# Reshaping a minibinder against the WNK4 kinase domain

The starting design is an 87-residue minibinder that lays its third helix against the protein kinase domain of human WNK4, a serine/threonine kinase.

Starting binder: GPMTREEIEARMAGYEALLAEALRLQRHYRRAQRAVRARIGPELDNPAMAGTPDGKELSAIEDRLEELEIQEFIYENEIRALERLLQ

Target domain: LKFDIEIGRGSFKTVYRGLDTDTTVEVAWCELQTRKLSRAERQRFSEEVEMLKGLQHPNIVRFYDSWKSVLRGQVCIVLVTELMTSGTLKTYLRRFREMKPRVLQRWSRQILRGLHFLHSRVPPILHRDLKCDNVFITGPTGSVKIGDLGLATLKRASFAKSVIGTPEFMAPEMYEEKYDEAVDVYAFGMCMLEMATSEYPYSECQNAAQIYRKVTSGRKPNSFHKVKIPEVKEIIEGCIRTDKNERFTIQDLLAHAFF

Predicted starting complex, target first:
């Protein structure tokens, strides 16, 4: 593998565009900083990443390999994944400002298929940070793939304790760390809301504390009332219920007449 | 190793040609869409139009425009990704 060009950087990761010289396939080479994780957290993170090896599904960003490395005197984890260069749902919504109902239907179905695949693993694999920024568009067919798998533990450890991931997409039970597959259903509902309205959920809120209060009290984002298609509004409502036991399951969603 | 400048430019030219064709087809189908919508006129809001020949023609045109919009997005992003390699 050869790593030539930095293409992204965040608080805990650096991403390079590289070439796998054996297959001639271009890859994303991700260097993940793990210095803020405890020893136990690093071990758990390594185990989570190891479960991602060998996952293959049309709607999941392909995970090729991972290993521990020492770079610039620091222990880090390297991930090698499929390179995604055609944009995300987030960048699509910024470019076009309105998503047509058939595109919404098709891409939502593909996200659900990806989640179903992950949740069907033994043990189930939870994304825990699904959002439009992590759903990649790929050609030539214009399908979507869920990316950034296995990074939730590292993202949570990288933030100040007053910041908890992506509050607008977090199910209320995630704050108590008693969660299951239903947290990804909640985030999926928020993705559909953003796709249907082109508004970021809870954009009326000014900070995470206001979002937390709305989410835990069962108050919906203001944009929910702007959803025009009744079937889409029904699906979103069923996904974002405060009580996780009342939420639609992935199977309920895949069987819904809208899909 | 990394792609040469010539290889990058060749791939960009390929995507630029695909983008130009997608935009040309969009103009064609938008013209067709306007013509069919004008032919249907006040009945555009009537749900019964969906089963008629004109309604099916309009639906097919709109499906094609949707595909072309997604292709435009993909090609634009592929070109931008390649442009970053030249910087």
């Amino acid at each position: 593998l050869k790593f030539d060009i930095e293409i992204g950087r965040g608080s805990f990761k650096t991403v390079y565009r590289g070439l796998d010289t054996d297959t001639t396939v271009e890859v994303a080479w991700c260097e993940l900083q793990t210095r803020k994780l405890s020893r136990a957290e690093r071990q758990r993170f390594s185990e989570e990443v190891e479960m991602l090896k060998g996952l293959q599904h049309p709607n999941i960003v392909r995970f090729y390999d991972s290993w521990k490395s020492v770079l610039r005197g620091q222990v880090c984890i390297v991930l090698v994944t499929e390179l995604m260069t055609s944009g995300t749902l987030k960048t699509y919504l910024r470019r076009f400002r309105e998503m047509k109902p058939r595109v919404l239907q098709r891409w939502s179905r593909q996200i659900l298929r990806g989640l179903h695949f992950l949740h069907s693993r033994v043990p189930p694999i939870l994304h825990r940070d699904l959002k439009c920024d992590n759903v990649f568009i790929t050609g030539p067919t214009g399908s979507v793939k869920i990316g950034d798998l296995g990074l939730a533990t590292l993202k949570r450890a990288s933030f100040a304790k007053s910041v908890i991931g992506t509050p607008e997409f977090m199910a209320p039970e995630m704050y108590e760390e008693k969660y299951d597959e239903a947290v990804d259903v909640y985030a999926f509902g928020m993705c559909m809301l953003e796709m249907a309205t082109s508004e970021y959920p809870y954009s009326e809120c000014q900070n995470a504390a206001q979002i937390y209060r709305k989410v835990t009290s069962g108050r919906k984002p203001n944009s929910f009332h702007k959803v025009k298609i009744p079937e889409v509004k029904e699906i979103i409502e069923g996904c974002i219920r405060t009580d996780k036991n009342e939420r639609f399951t992935i199977q309920d969603l895949l069987a819904h007449a809208f899909f | 190793g990394p792609m040469t400048r010539e290889e990058i430019e060749a791939r960009m030219a390929g995507y630029e040609a695909l983008l130009a064709e997608a935009l040309r087809l969009q103009r064609h189908y938008r013209r067709a869409q306007r013509a069919v919508r004008a032919r249907i006129g006040p009945e555009l809001d009537n749900p019964a139009m969906a089963g008629t020949p004109d309604g099916k023609e309009l639906s097919a045109i709109e499906d094609r425009l949707e595909e072309l919009e997604i292709q435009e997005f993909i090609y634009e992003n592929e070109i931008r990704a390649l442009e970053r390699l030249l910087q």

Along that helix, the binder's D63, E69, E72 and E76 pair with the target's basic R102, K100 and R95. Binder I70 rests on target V103 and W107, while binder F73 sits among target G87, T91, Y92, R95, F96 and I137. Farther along, the helix passes the target's T85–S86 loop and reaches its strand residues I5 and R17.

Every structure and binding outcome here comes from computation, not experiment. Each mutant is compared with the current lead, initially the starting design.

## 1. What does S59->D/N77->Q do?

Predicted affinity is essentially unchanged, so the starting design stays. Both swaps lie on helix 3. Position 59 has no lasting target contact as either residue. Q77 still lies against target S86 but loses the hydrogen bond that N77 makes to its backbone.

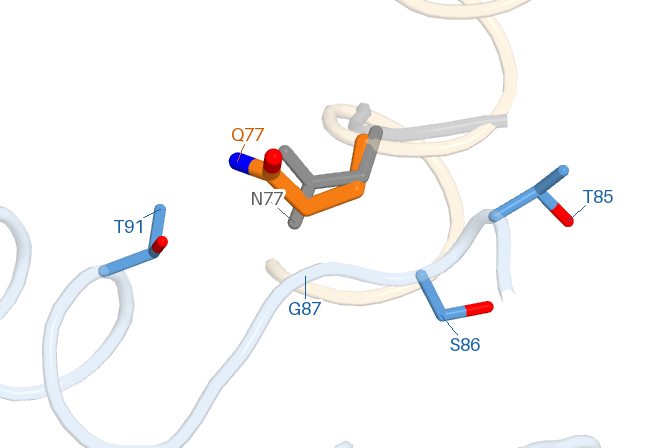
N77->Q beside target T85, S86, G87 and T91, with the old side chain gray, the new one orange and target residues blue. Each close-up shows one of several predicted models, with close polar atoms joined by dashes; the description keeps to bonds found in a majority of the models.

## 2. How does D63->Q fare on its own?

Predicted affinity decreases sharply, and the swap is dropped. In the current lead, D63 forms a salt bridge with R102 on a target helix. Neutral glutamine cannot, and the mutant has no reliable placement. This design appears to depend on negative charge near R102.

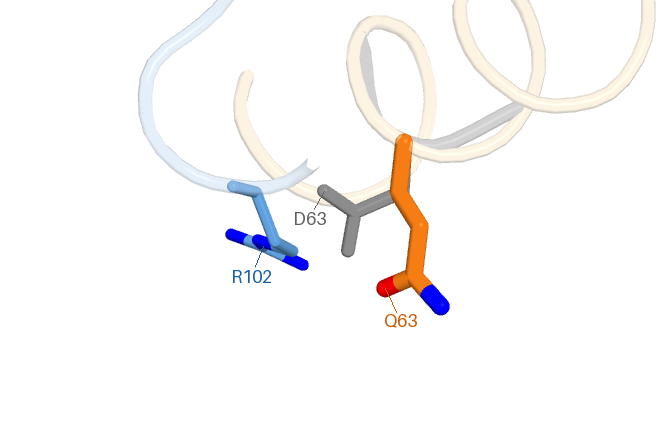
D63->Q near target R102, with the mutant laid onto the earlier design's pose.

## 3. What follows from M3->N/L85->Y?

Predicted affinity holds steady, and neither swap is kept. Binder loop position 3 only grazes the target either way. At the end of helix 3, Y85 preserves leucine's packing against target I5 and R17 and adds a hydrogen bond to R17, while binder P2 loses its packing against target D4.

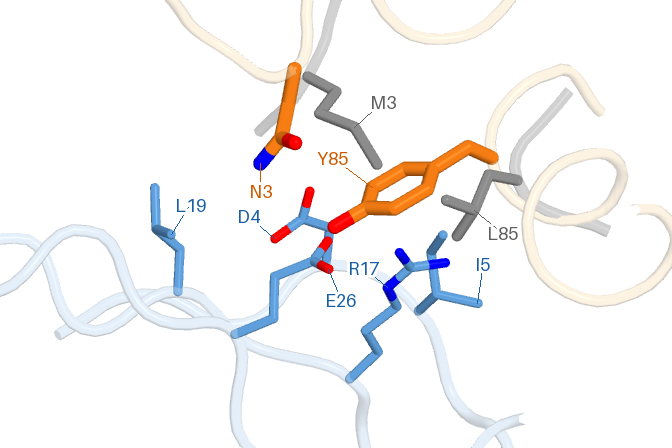
L85->Y and M3->N with target D4, I5, R17, L19 and E26.

## 4. What happens with I70->M/N77->R?

A large decrease in predicted affinity rules this mutant out. Flexible methionine replaces the branched isoleucine resting on target V103 and W107, and long, charged arginine replaces the asparagine bonded to target S86. Either could disturb the fit, but no trustworthy pose emerges and their effects cannot be separated.

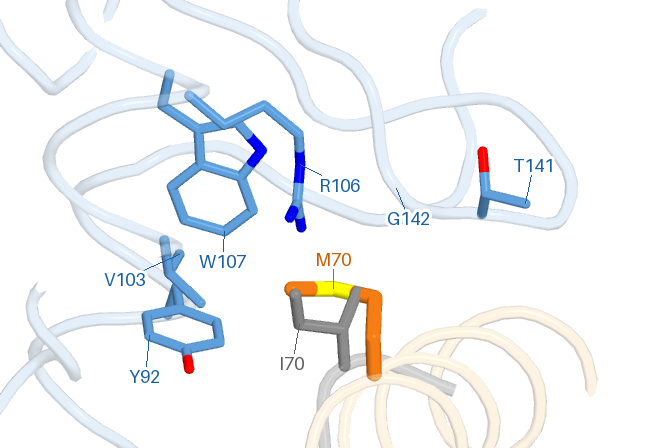
I70->M among target Y92, V103, R106 and W107.

## 5. How does E69->Q/N77->Q compare?

Predicted affinity increases, and this mutant becomes the current lead. On helix 3, Q69 gives up the salt bridge to target K100 but still hydrogen-bonds to target Y92 and lies against F96, neither of which requires a charge. Q77 again packs against target S86 without the backbone bond, and binder F73 loses touch with target G87.

The neutral result of mutant 1 hints that Q69 matters more, but neither swap is isolated, and the contacts do not explain the gain.

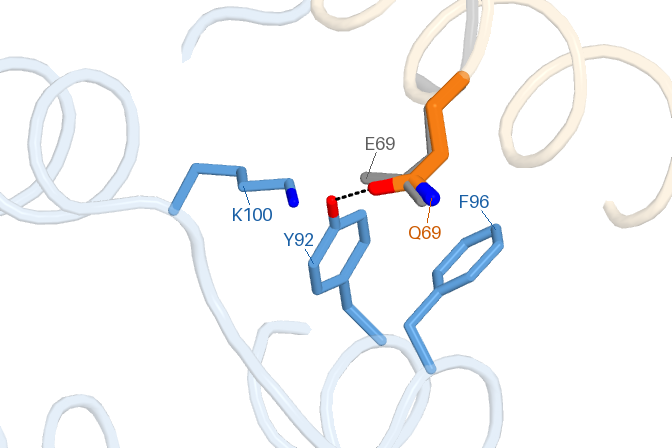
E69->Q beside target Y92, F96 and K100.

## 6. What is the effect of E66->L/F73->Q?

Predicted affinity decreases steeply, so both swaps are discarded. In the current lead, E66 touches target V103, and the F73 ring nestles among target T91, Y92, R95, F96 and I137. The mutant cannot be placed with confidence. Putting a polar amide in that largely hydrophobic site is a plausible cause, though removing the acid at 66 may contribute.

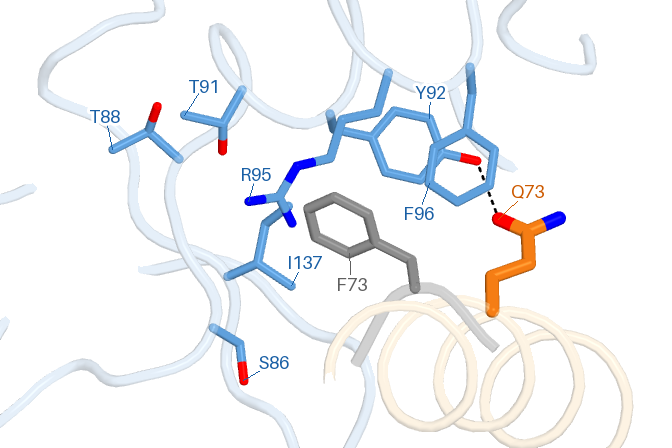
F73->Q amid target T91, Y92, R95, F96 and I137.

## 7. Where does R11->K/E76->Q leave the design?

Predicted affinity stays about level, and the current lead stands. On helix 1, R11 pairs with target E26 but also sits near the like-charged target R17. K11 loses both interactions, which may offset each other. On helix 3, Q76 replaces a salt bridge to target R95 with a hydrogen bond.

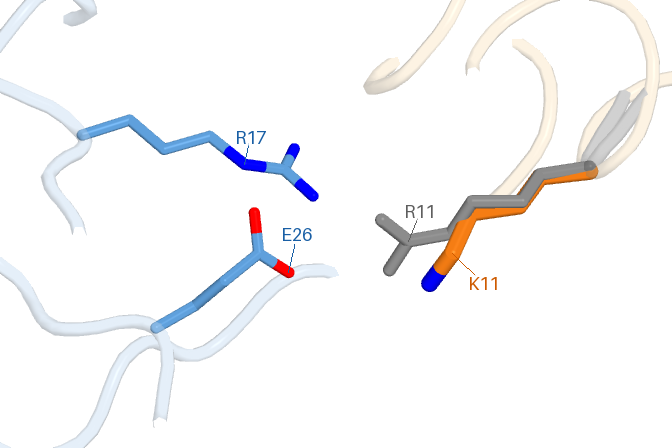
R11->K near target R17 and E26.

## 8. What comes of Q77->Y/L85->E?

The pair brings a large decrease in predicted affinity and is rejected. Bulky tyrosine replaces the glutamine against target S86, and a charged side chain replaces the leucine against target I5 and R17. Crowding at the loop or lost hydrophobic packing could be responsible, but there is no dependable pose to distinguish them.

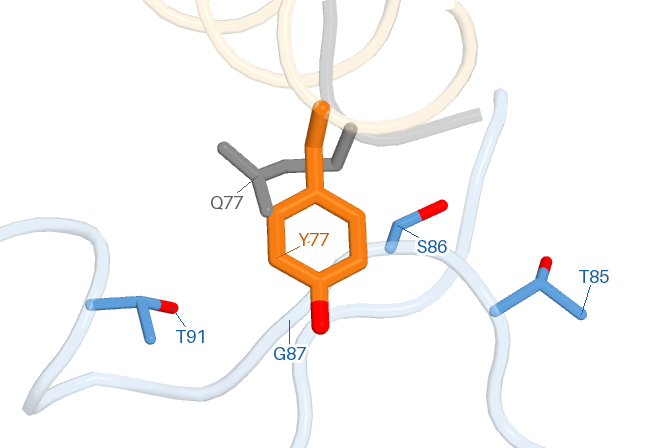
Q77->Y beside target T85, S86, G87 and T91.

## 9. What does P2->V/A81->M change?

Predicted affinity barely moves, so neither swap carries forward. In the binder's opening loop, V2 packs against target D4, which proline only brushes in the current lead. On helix 3, M81 touches target T85 just as alanine does, its extra length finding no new partner.

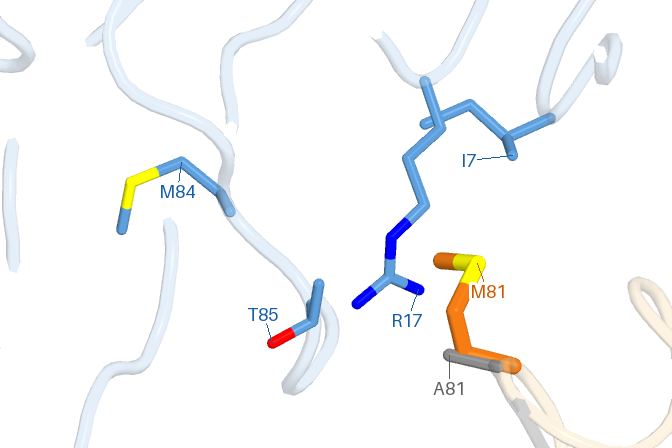
A81->M with target I7, R17, M84 and T85.

## 10. How does the design respond to E66->D?

Predicted affinity increases, and D66 joins the current lead. This helix 3 swap keeps the charge while shortening the side chain by one carbon. D66 retains the contact with target V103 and adds packing against target K100, while binder S59 gains hydrogen bonds to target R102. The shorter acid may let this stretch settle more snugly.

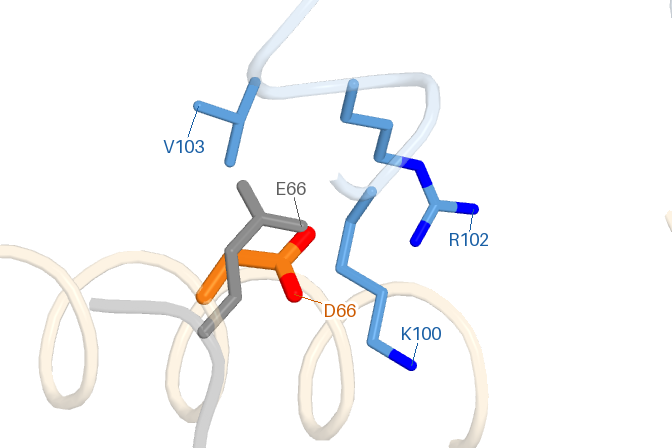
E66->D among target K100, R102 and V103.

## 11. What results from P42->D/R80->L?

There is no appreciable shift in predicted affinity, and the swaps are left behind. Neither loop position 42 nor helix 3 position 80 engages the target steadily, before or after. Binder A81 loses its contact with target T85, apparently at little cost.

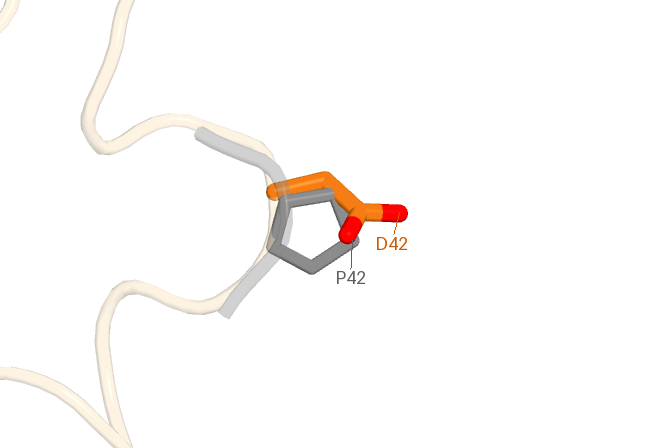
P42->D, with no target residue close enough to draw.

## 12. How does F73->W/E76->Y turn out?

Predicted affinity decreases greatly, leaving the current lead in place. W73 keeps most of phenylalanine's neighbours and adds a hydrogen bond to the backbone of target S86. Y76 lies against target R95 but cannot form glutamate's salt bridge. Meanwhile, binder I74 leaves target S86 and I137 for G139, and binder S59 loses its backbone hydrogen bond with target R102.

The larger rings may shift the helix, although neither can be blamed alone.

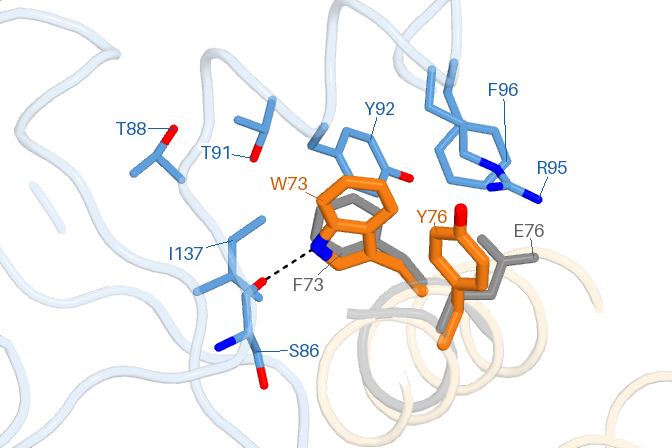
F73->W and E76->Y with target S86, Y92, R95, F96 and I137.

## 13. What happens when S59->D/D63->Q is applied?

An increase in predicted affinity makes this the current lead. D59 replaces serine's hydrogen bonds to target R102 with a salt bridge. Q63 loses its own bridge but stays packed against R102, and binder D66 now pairs with that arginine too.

In mutant 2, D63->Q is very costly, but there neither D59 nor D66 is present. The likely lesson is that R102 needs an acidic partner, which different turns of the helix can supply.

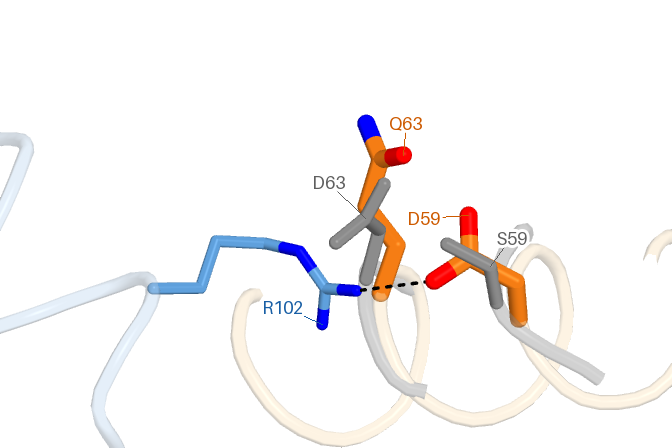
S59->D and D63->Q around target R102.

## 14. What does Q63->E/E78->D bring?

Predicted affinity is much the same, so the current lead remains. E63 packs against target R102 as glutamine does, without forming a salt bridge, perhaps because binder D59 and D66 already serve it. The shorter D78 keeps the hydrogen bonds to target T85 and S86 but loses packing against T85. Binder I74 picks up target G139.

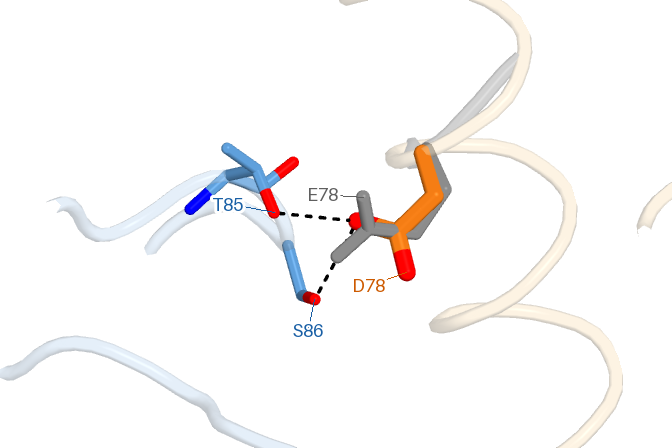
E78->D beside target T85 and S86.

## 15. How does Q71->L/Q77->E perform?

Predicted affinity decreases, and the mutant is set aside. On helix 3, position 71 only skims target P140 in either form. E77 still packs against target S86, and binder F73 regains target G87, so the contacts offer no clear explanation. A charge beside this uncharged loop may be unfavorable, but L71 could also contribute.

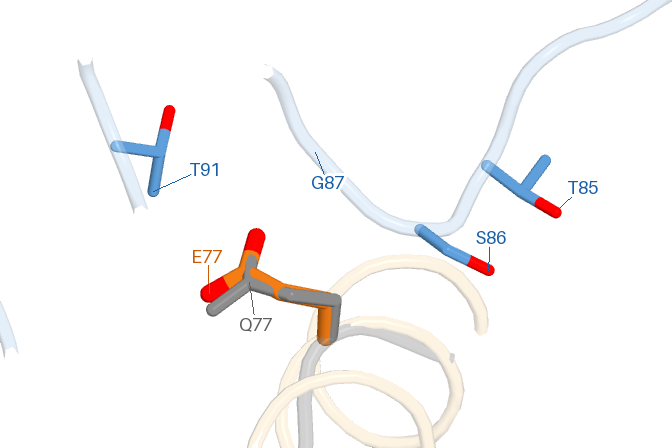
Q77->E near target T85, S86, G87 and T91.

## 16. What is the outcome of Q63->E/I70->V?

Predicted affinity is little changed, and neither swap is adopted. E63 again simply rests against target R102. V70 maintains isoleucine's contacts with target V103 and W107 and also meets Y92, suggesting that a smaller branched hydrophobic residue suits this patch too.

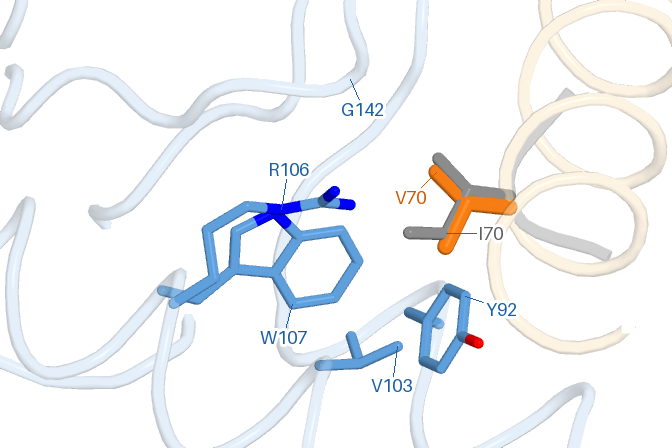
I70->V among target Y92, V103, R106 and W107.

## What this target wants

The best design is mutant 13, which carries S59->D/D63->Q/E66->D/E69->Q/N77->Q. Its predicted affinity is far higher than the starting design's, and its interface is modelled with confidence.

Final binder: GPMTREEIEARMAGYEALLAEALRLQRHYRRAQRAVRARIGPELDNPAMAGTPDGKELDAIEQRLDELQIQEFIYEQEIRALERLLQ

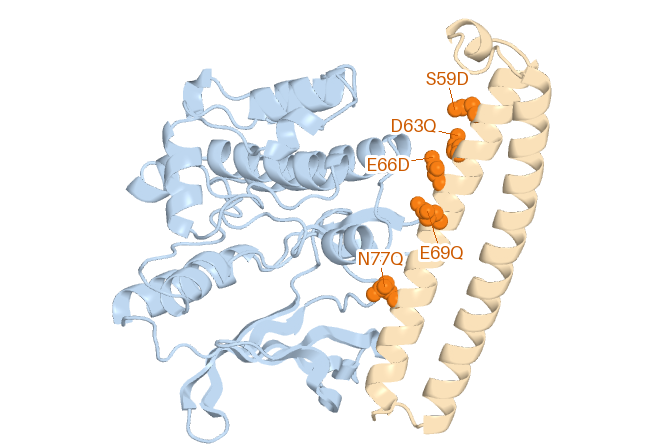
The final complex, with the target pale blue, the binder pale orange and side chains that differ from the start as orange spheres.

The predictions favor an interface carried by helix 3, with a hydrophobic centre: F73 among target Y92, F96 and I137, I74 alongside, and isoleucine or valine at 70 against target V103 and W107. Around it, they favor aspartates at 59 and 66 for target R102, which appear to free position 63 to be glutamine or glutamate. Binder Q69 suits target Y92, while E72 and E76 meet target R95, with glutamine tolerated at 76. The target's T85–S86 loop accepts a neutral amide at binder position 77 and either acid at 78.

The predictions disfavor leaving target R102 without an acidic partner. On the weaker evidence of paired swaps, they also caution against glutamine or tryptophan at 73 and charged or bulky residues at 77, along with the accompanying binder residues L66, M70, L71, Y76 and E85.